# Substitutions in a minibinder against a nuclear transport factor 2 family protein

An arginine on a helix of the target stood out at this site, paired with two glutamates of the starting binder. The target was a nuclear transport factor 2 family protein from Flavobacterium, and the binder was a 63-residue minibinder. All structures and effects on binding described here were computed, and none came from a laboratory experiment.

Target sequence: MRKLFLVGLIFTCQMITAQQAEVQKVIEDFFVAFHAKDTIKMKDFCDDKMILKIIEENKNQVFTESFSDLLRSIGTTPEDIKFQENILSYDIKIDGKLASVWAPYEFYVNGKLSHKGVDVFQLFYDEKQWKIISLIYNIR

Starting binder sequence: MPKVEFHRLKPFIVMFSPEKLSKEQAKELFKEYLEENGGDDPDDYKLSSKKVEDEYAYWFRKK

A model of the two together, with the target as the first chain:
């Protein structure tokens, strides 16, 4: 009985870490596409109507963007602009088809630190893959 | 002046125009946007631009 319980616990822990690794990989692959300005690949990781909201710490309002307008903007990035978002850590919670991610970040423009904040992602498992359905972030 | 759209893409503010604007025209529209949407000083921003097929994009970023 103790041996079966211990084996079951080890197997359960391996499944939990596999789910977290899947969620993290979707976000990592999204950022690879974002940095490459590959809007077609970015769409593969996202719900078409994902929530996008921006909190600037010195302003008393929440800015809202559509995902289609985000992609439109990225597609017009001037050639002299290179951006890099570095995720410092991933705190991932999973319950069934829902994942929530708290991801502190640093954002660079042309190799220079521009700002910091937290990306808050929500994802949905559609029986094939995890898809991003919400990104809410602040800018410090 | 043409009808323009403003969108946010950290740390940028991106303005779309159906026609080409001078640097001065783009800055004037951006000043108006900031007065309505945050109160930042437009002179703290640098401007880059790109033409993509049917429209022009003006990218504003704090210096």
């Amino acid at each position: 009985m103790r041996k079966l319980f211990l084996v079951g616990l080890i197997f359960t822990c391996q499944m939990i870490t596999a789910q977290q690794a899947e969620v993290q990989k979707v976000i990592e692959d999204f950022f690879v596409a974002f940095h490459a300005k590959d809007t077609i690949k970015m769409k593969d990781f996202c719900d078409d109507k994902m929530i996008l909201k921006i909190i600037e710490e010195n302003k008393n309002q929440v800015f809202t963007e559509s995902f289609s307008d985000l992609l439109r903007s990225i597609g017009t990035t001037p050639e002299d602009i290179k951006f890099q978002e570095n995720i410092l850590s991933y705190d991932i919670k999973i319950d069934g088809k829902l994942a929530s991610v708290w991801a502190p970040y640093e954002f660079y423009v042309n190799g220079k630190l521009s700002h910091k904040g937290v990306d808050v992602f929500q994802l949905f498992y559609d029986e094939k893959q995890w898809k991003i359905i919400s990104l809410i972030y602040n800018i410090r | 002046m043409p009808k323009v759209e403003f969108h946010r893409l950290k740390p940028f503010i991106v303005m779309f125009s159906p026609e080409k604007l001078s640097k001065e025209q783009a800055k004037e529209l951006f000043k108006e946007y900031l007065e309505e949407n945050g109160g930042d000083d437009p002179d703290d921003y640098k401007l880059s631009s790109k033409k993509v097929e049917d429209e022009y994009a003006y990218w504003f970023r704090k210096k």

Each trial made substitutions in the parent, meaning the best binder design up to that point, and was compared with it.

Trial 1. His7Lys and Val52Ala replaced a first-strand histidine that hydrogen-bonded to target Glu65 and lay against Asp69, and a loop valine resting on target Thr76. This form was predicted to perform better than the parent and was carried forward. Lys7 formed a salt bridge with target Asp69, while Ala52 only grazed Thr76. The new charge pair may have helped, but neither substitution was tested alone.

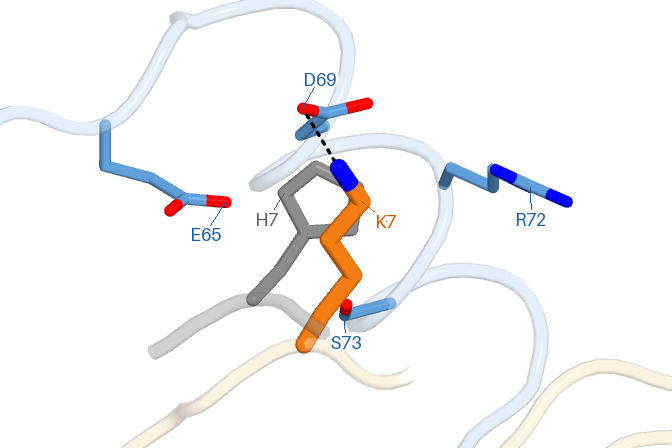
His7Lys, with the old side chain in gray, the new one in orange, and target Glu65, Asp69, Arg72 and Ser73 in blue. These views use one predicted model apiece and draw its polar contacts as dashes; some don't hold up in repeat predictions, and the text doesn't count them.

Trial 2. Glu5Asp shortened a first-strand residue paired with target Arg72, and Phe30Leu changed a helix residue with no stable target contact. Their computed effect was to strengthen binding, and both were kept. Asp5 preserved the salt bridge and Leu30 stayed out of the interface, so the contacts did not explain the gain.

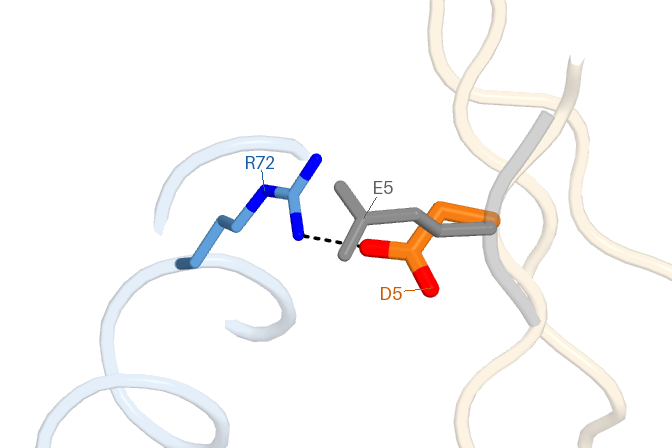
Glu5Asp beside target Arg72.

Trial 3. Ser49Thr altered a third-strand residue that just brushed target Pro78. The prediction was that binding would be essentially untouched, and the parent stayed. Threonine made the same marginal contact, suggesting that its extra methyl group had little to engage.

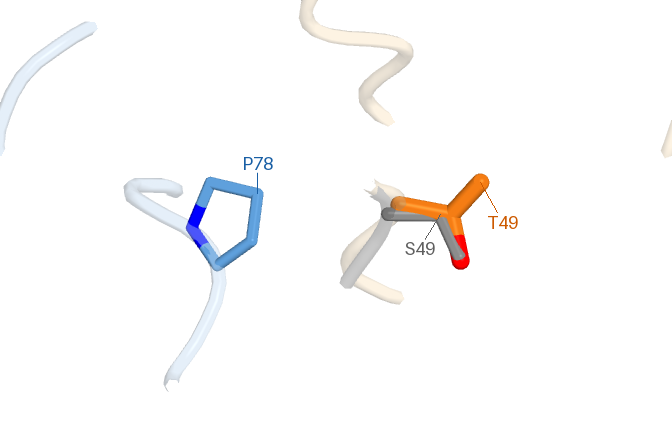
Ser49Thr beside target Pro78.

Trial 4. Asp5Tyr and Lys10Asn replaced a partner of target Arg72 and a loop lysine that, in this parent, paired with target Glu56 and touched Ile139. In silico, affinity declined relative to the parent. Tyr5 hydrogen-bonded to target Asp69, and Asn10 to target Glu56. Trading two salt bridges for neutral hydrogen bonds was a plausible cause.

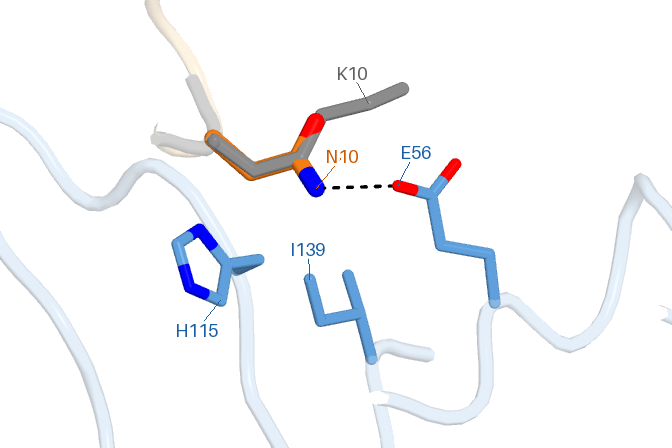
Lys10Asn with target Glu56, His115 and Ile139.

Trial 5. Phe16His changed a second-strand ring lying across Arg72, Ser73 and Thr76 of the target helix. It appeared detrimental to predicted binding. Of those contacts, histidine kept only Arg72, probably because the smaller, more polar ring covered the helix less well.

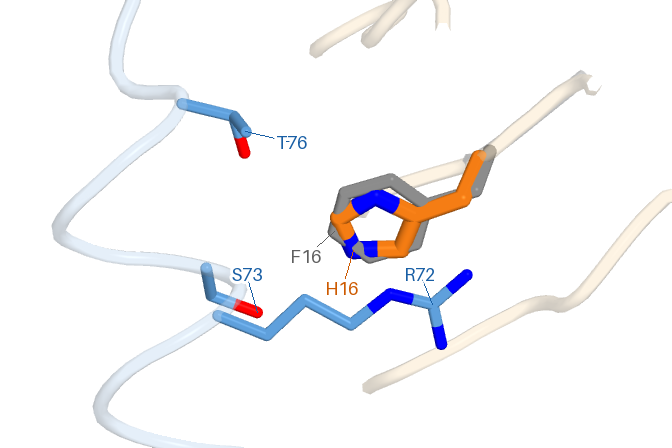
Phe16His with target Arg72, Ser73 and Thr76.

Trial 6. Tyr45Phe removed a hydroxyl from a third-strand residue that had no lasting contact with the target. The modelled variant performed on a par with the parent, which was retained. Phe45 also stayed off the target, consistent with the hydroxyl playing no part in the interface.

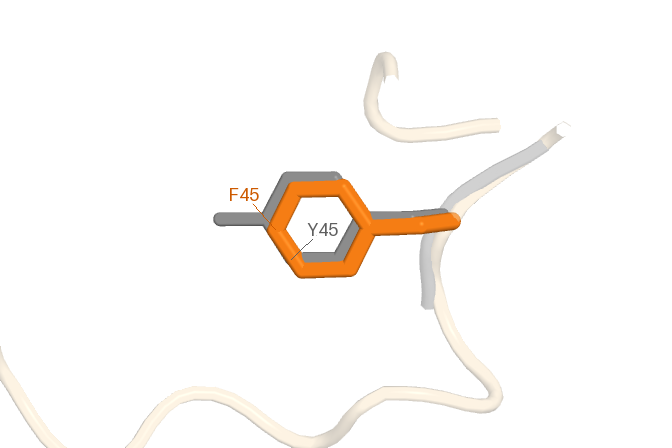
Tyr45Phe, with no target residue near enough to draw.

Trial 7. Phe12His and Ser49Gln replaced a second-strand ring seated against target Ile81 and Val109, and the serine near target Pro78. Their predicted effect was to weaken binding greatly. His12 still met both nonpolar residues, but Gln49 had no stable contact, and binder Ser48 lost target Pro78 and Asp80. A polar ring in a hydrophobic patch, a disturbed third strand, or both could have been responsible.

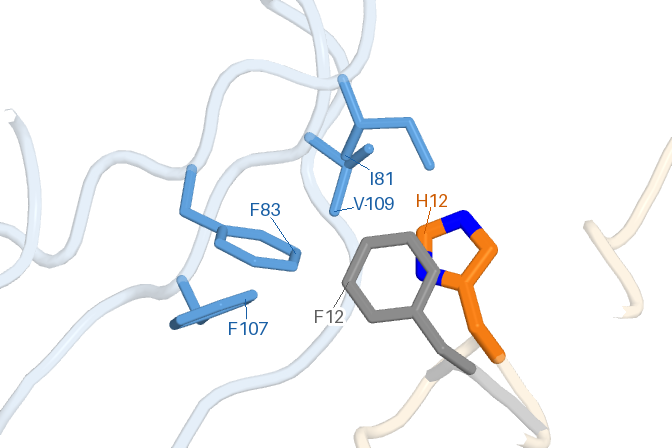
Phe12His with target Ile81, Phe83, Phe107 and Val109.

Trial 8. Lys7Arg and Val14Asn changed the partner of target Asp69 and a second-strand valine that skimmed target Ser73. Modelling indicated that binding would probably be compromised. Arg7 kept the salt bridge and Asn14 hydrogen-bonded to Ser73, but binder Arg8 lost target Glu56 and Phe63, and binder Ala57 lost target Thr76. These indirect losses may have outweighed the new bond.

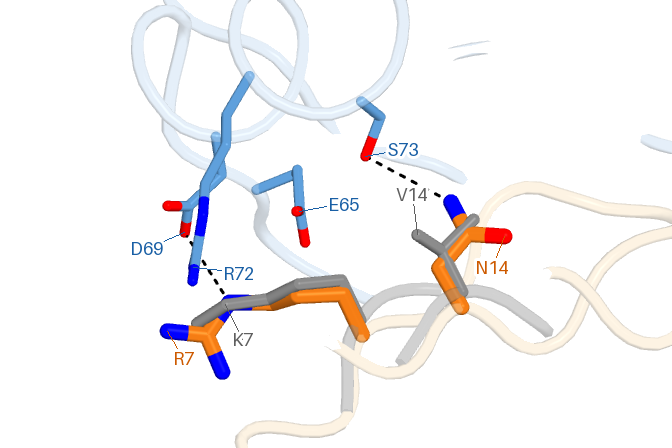
Lys7Arg and Val14Asn with target Glu65, Asp69, Arg72 and Ser73.

Trial 9. Phe16Asp put an acid in place of the ring covering target Arg72, Ser73 and Thr76. Computed affinity fell below the parent's. Asp16 gained a salt bridge with Arg72 but left the other two, and binder Lys7 lost its bridge to target Asp69. An added charge pair apparently could not replace broad packing.

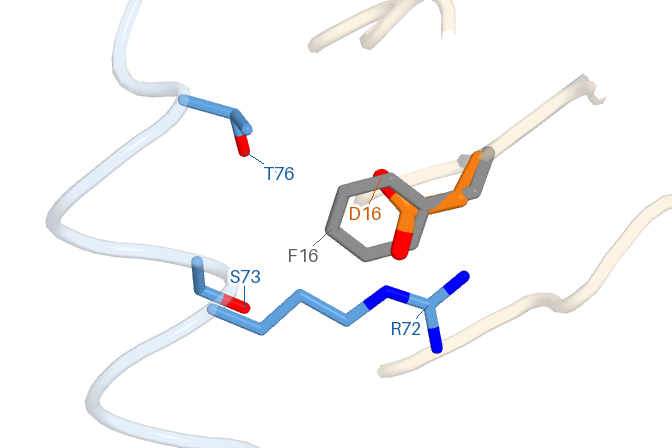
Phe16Asp with target Arg72, Ser73 and Thr76.

Trial 10. Arg61Gly removed a fourth-strand side chain that leaned on target Val109. It appeared severely detrimental to modelled binding. The variant could not be placed reliably on the target, so its contacts were unknown. Glycine favors strands poorly and may have loosened the binder's sheet.

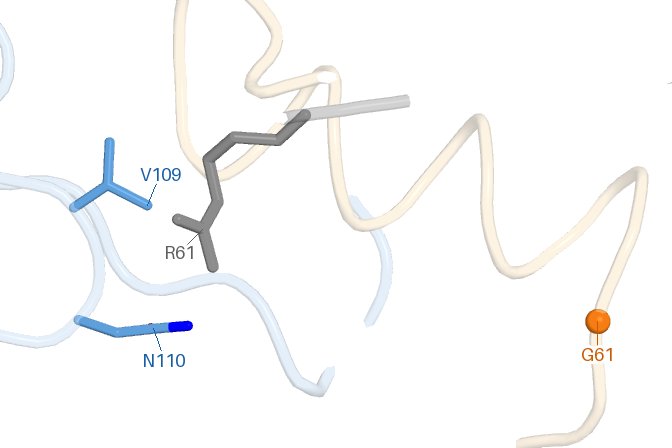
Arg61Gly laid onto the parent's pose, with target Val109 and Asn110.

Trial 11. Phe16Trp enlarged the ring on the target helix, and Lys50Thr replaced a third-strand lysine that touched target Thr76 and Pro78 and paired with Glu79. This form was predicted to perform far worse than the parent. Both positions kept their packing partners and Trp16 added a hydrogen bond to Thr76, but the Glu79 bridge vanished and binder Lys7 switched its salt bridge from target Asp69 to Glu65. The costs of added bulk and lost charge could not be separated.

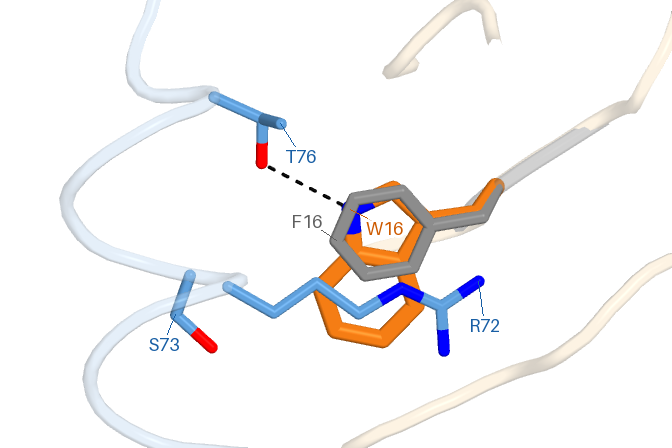
Phe16Trp with target Arg72, Ser73 and Thr76.

Trial 12. Leu9Gln and Phe12Tyr changed a first-strand leucine in light contact with target Leu70, Ser73 and Ile74, and the ring on target Ile81 and Val109. Together they weakened predicted binding. Gln9 settled against Ser73 and Tyr12 kept both partners, while binder Pro11 and Arg61 lost target Phe107 and Val109, respectively. Polar groups probably suited these largely nonpolar surroundings poorly.

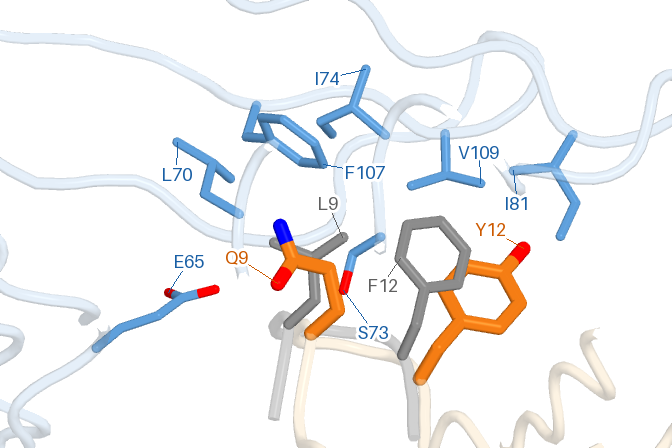
Phe12Tyr and Leu9Gln with target Glu65, Leu70, Ser73, Ile74, Ile81, Phe107 and Val109.

Trial 13. Pro11Gly replaced a loop proline resting on target Phe107, Val109 and Ser114. The prediction was that binding would improve, and the variant became the parent. Gly11 only skimmed target His115 and Ile139, but binder Arg8 gained a backbone hydrogen bond to target Glu65, and binder Leu9 reached target Phe34. Binder Lys10 left target Glu56 and paired with Glu85 and Asp119, as it had at the start. A more flexible turn may have let these neighbors seat better.

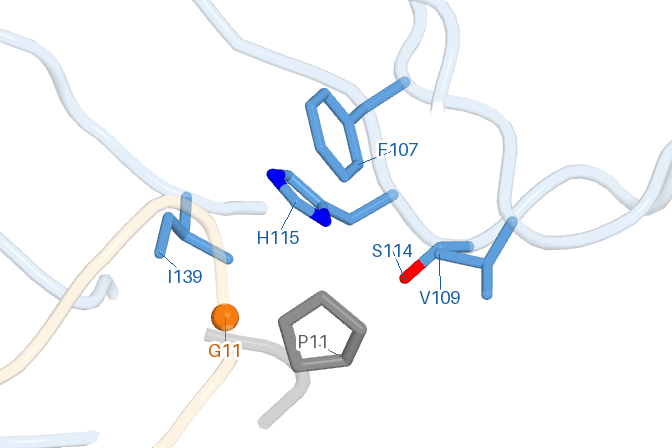
Pro11Gly with target Phe107, Val109, Ser114, His115 and Ile139.

Trial 14. Phe6Leu and Glu55Arg altered a first-strand residue that scarcely met target Glu65 and a loop glutamate paired with target Arg72. In silico, affinity dropped relative to the parent. Leu6 remained peripheral, whereas Arg55 placed a positive charge beside Arg72. Repulsion was the likelier cause, although it was not isolated.

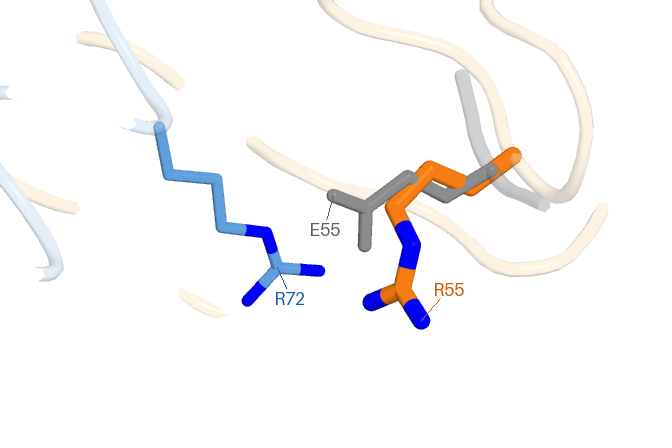
Glu55Arg beside target Arg72.

Trial 15. Phe12Leu replaced the ring now nestled among target Ile81, Phe83, Phe107 and Val109. It appeared harmful to computed binding. Leucine reached only Ile81 and Phe107, suggesting that this patch needed the breadth of a ring as well as nonpolar character.

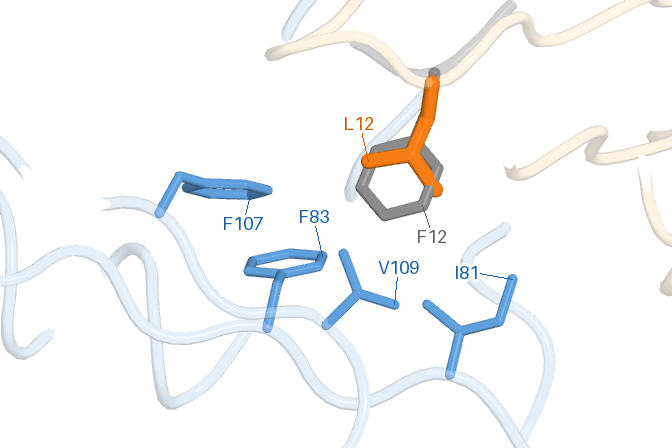
Phe12Leu with target Ile81, Phe83, Phe107 and Val109.

Trial 16. Lys10Arg and Phe16Trp changed the lysine paired with target Glu85 and Asp119, and the ring on target Arg72, Ser73 and Thr76. The modelled form performed worse than the parent. Arg10 reproduced the lysine's contacts, but Trp16 lost Thr76, and binder Leu9 and Phe12 lost target Phe34 and Phe83, respectively. Either larger side chain might have disturbed the fit.

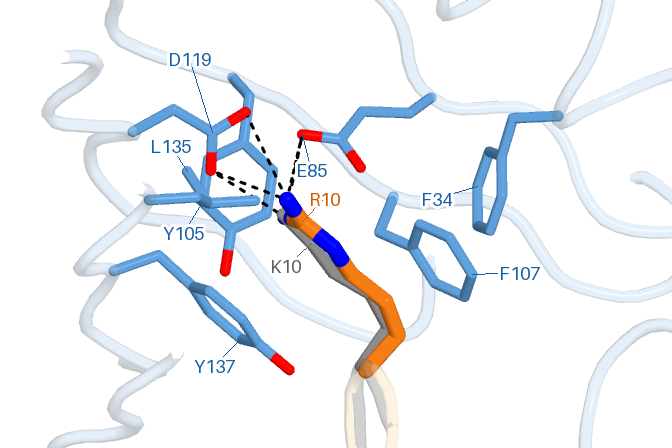
Lys10Arg with target Phe34, Glu85, Tyr105, Phe107, Asp119, Leu135 and Tyr137.

Trial 17. Phe16Tyr added a hydroxyl to the ring on the target helix, and Asp40Glu lengthened a loop residue paired with target Lys59 near Glu56. Their expected effect was weaker binding. Tyr16 hydrogen-bonded to target Arg72, Ser73 and Thr76, and Glu40 kept its bridge. However, binder Trp59 lost a hydrogen bond to Thr76 and binder Leu9 lost target Phe34, so the new bonds may have come at the expense of better contacts.

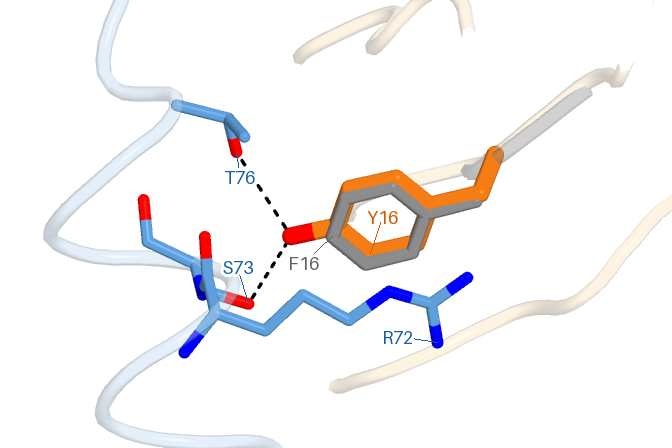
Phe16Tyr with target Arg72, Ser73 and Thr76.

Trial 18. Lys7Tyr and Glu55Phe replaced the salt-bridge partners of target Asp69 and Arg72. Against the target, this form was predicted to do worse than the parent. Tyr7 lay against target Glu65, Asp69 and Leu70, and Phe55 against target Arg72 and Thr76. Both bridges disappeared, as did the one from binder Asp5 to Arg72, and aromatic packing seemingly did not compensate.

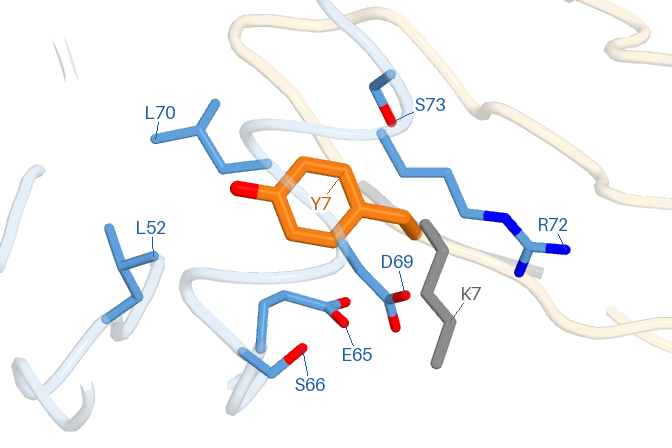
Lys7Tyr with target Leu52, Glu65, Ser66, Asp69, Leu70, Arg72 and Ser73.

The best design overall came from trial 13 and carried Glu5Asp, His7Lys, Pro11Gly, Phe30Leu and Val52Ala. It was predicted to bind far better than the starting design, with a confidently modelled interface.

Final binder sequence: MPKVDFKRLKGFIVMFSPEKLSKEQAKELLKEYLEENGGDDPDDYKLSSKKAEDEYAYWFRKK

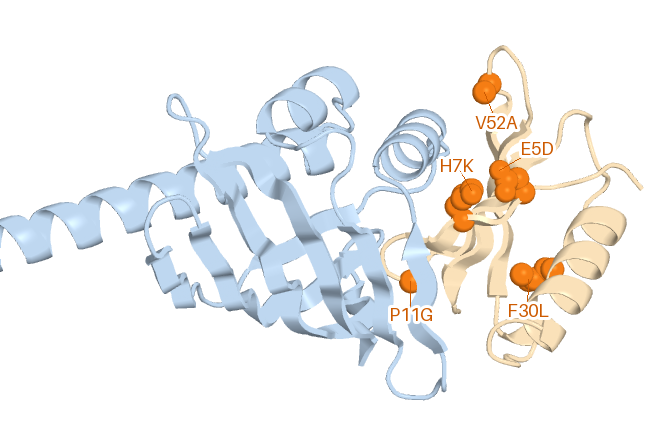
The final complex, with the target in pale blue, the binder in pale orange, and side chains that differ from the start as orange spheres.

The predictions favored a binder with nonpolar packing flanked by matched charges. Phenylalanine did best at position 12, against target Ile81, Phe83, Phe107 and Val109, and at position 16, across the target helix. Binder Leu9 and Trp59 extended that packing, and glycine was preferred to proline at position 11. The favored design placed acids at 5 and 55 for target Arg72, lysine at 7 for target Asp69, arginine at 8 for target Glu56, lysine at 10 for target Glu85 and Asp119, and lysine at 50 for target Glu79.

Single substitutions argued against leucine at 12, histidine or aspartate at 16, and especially glycine at 61. With less certainty, because the changes came in pairs, the predictions also disfavored polar groups at 9 and 12, larger rings at 16, arginine at 7 or 10, and removing or reversing the paired charges.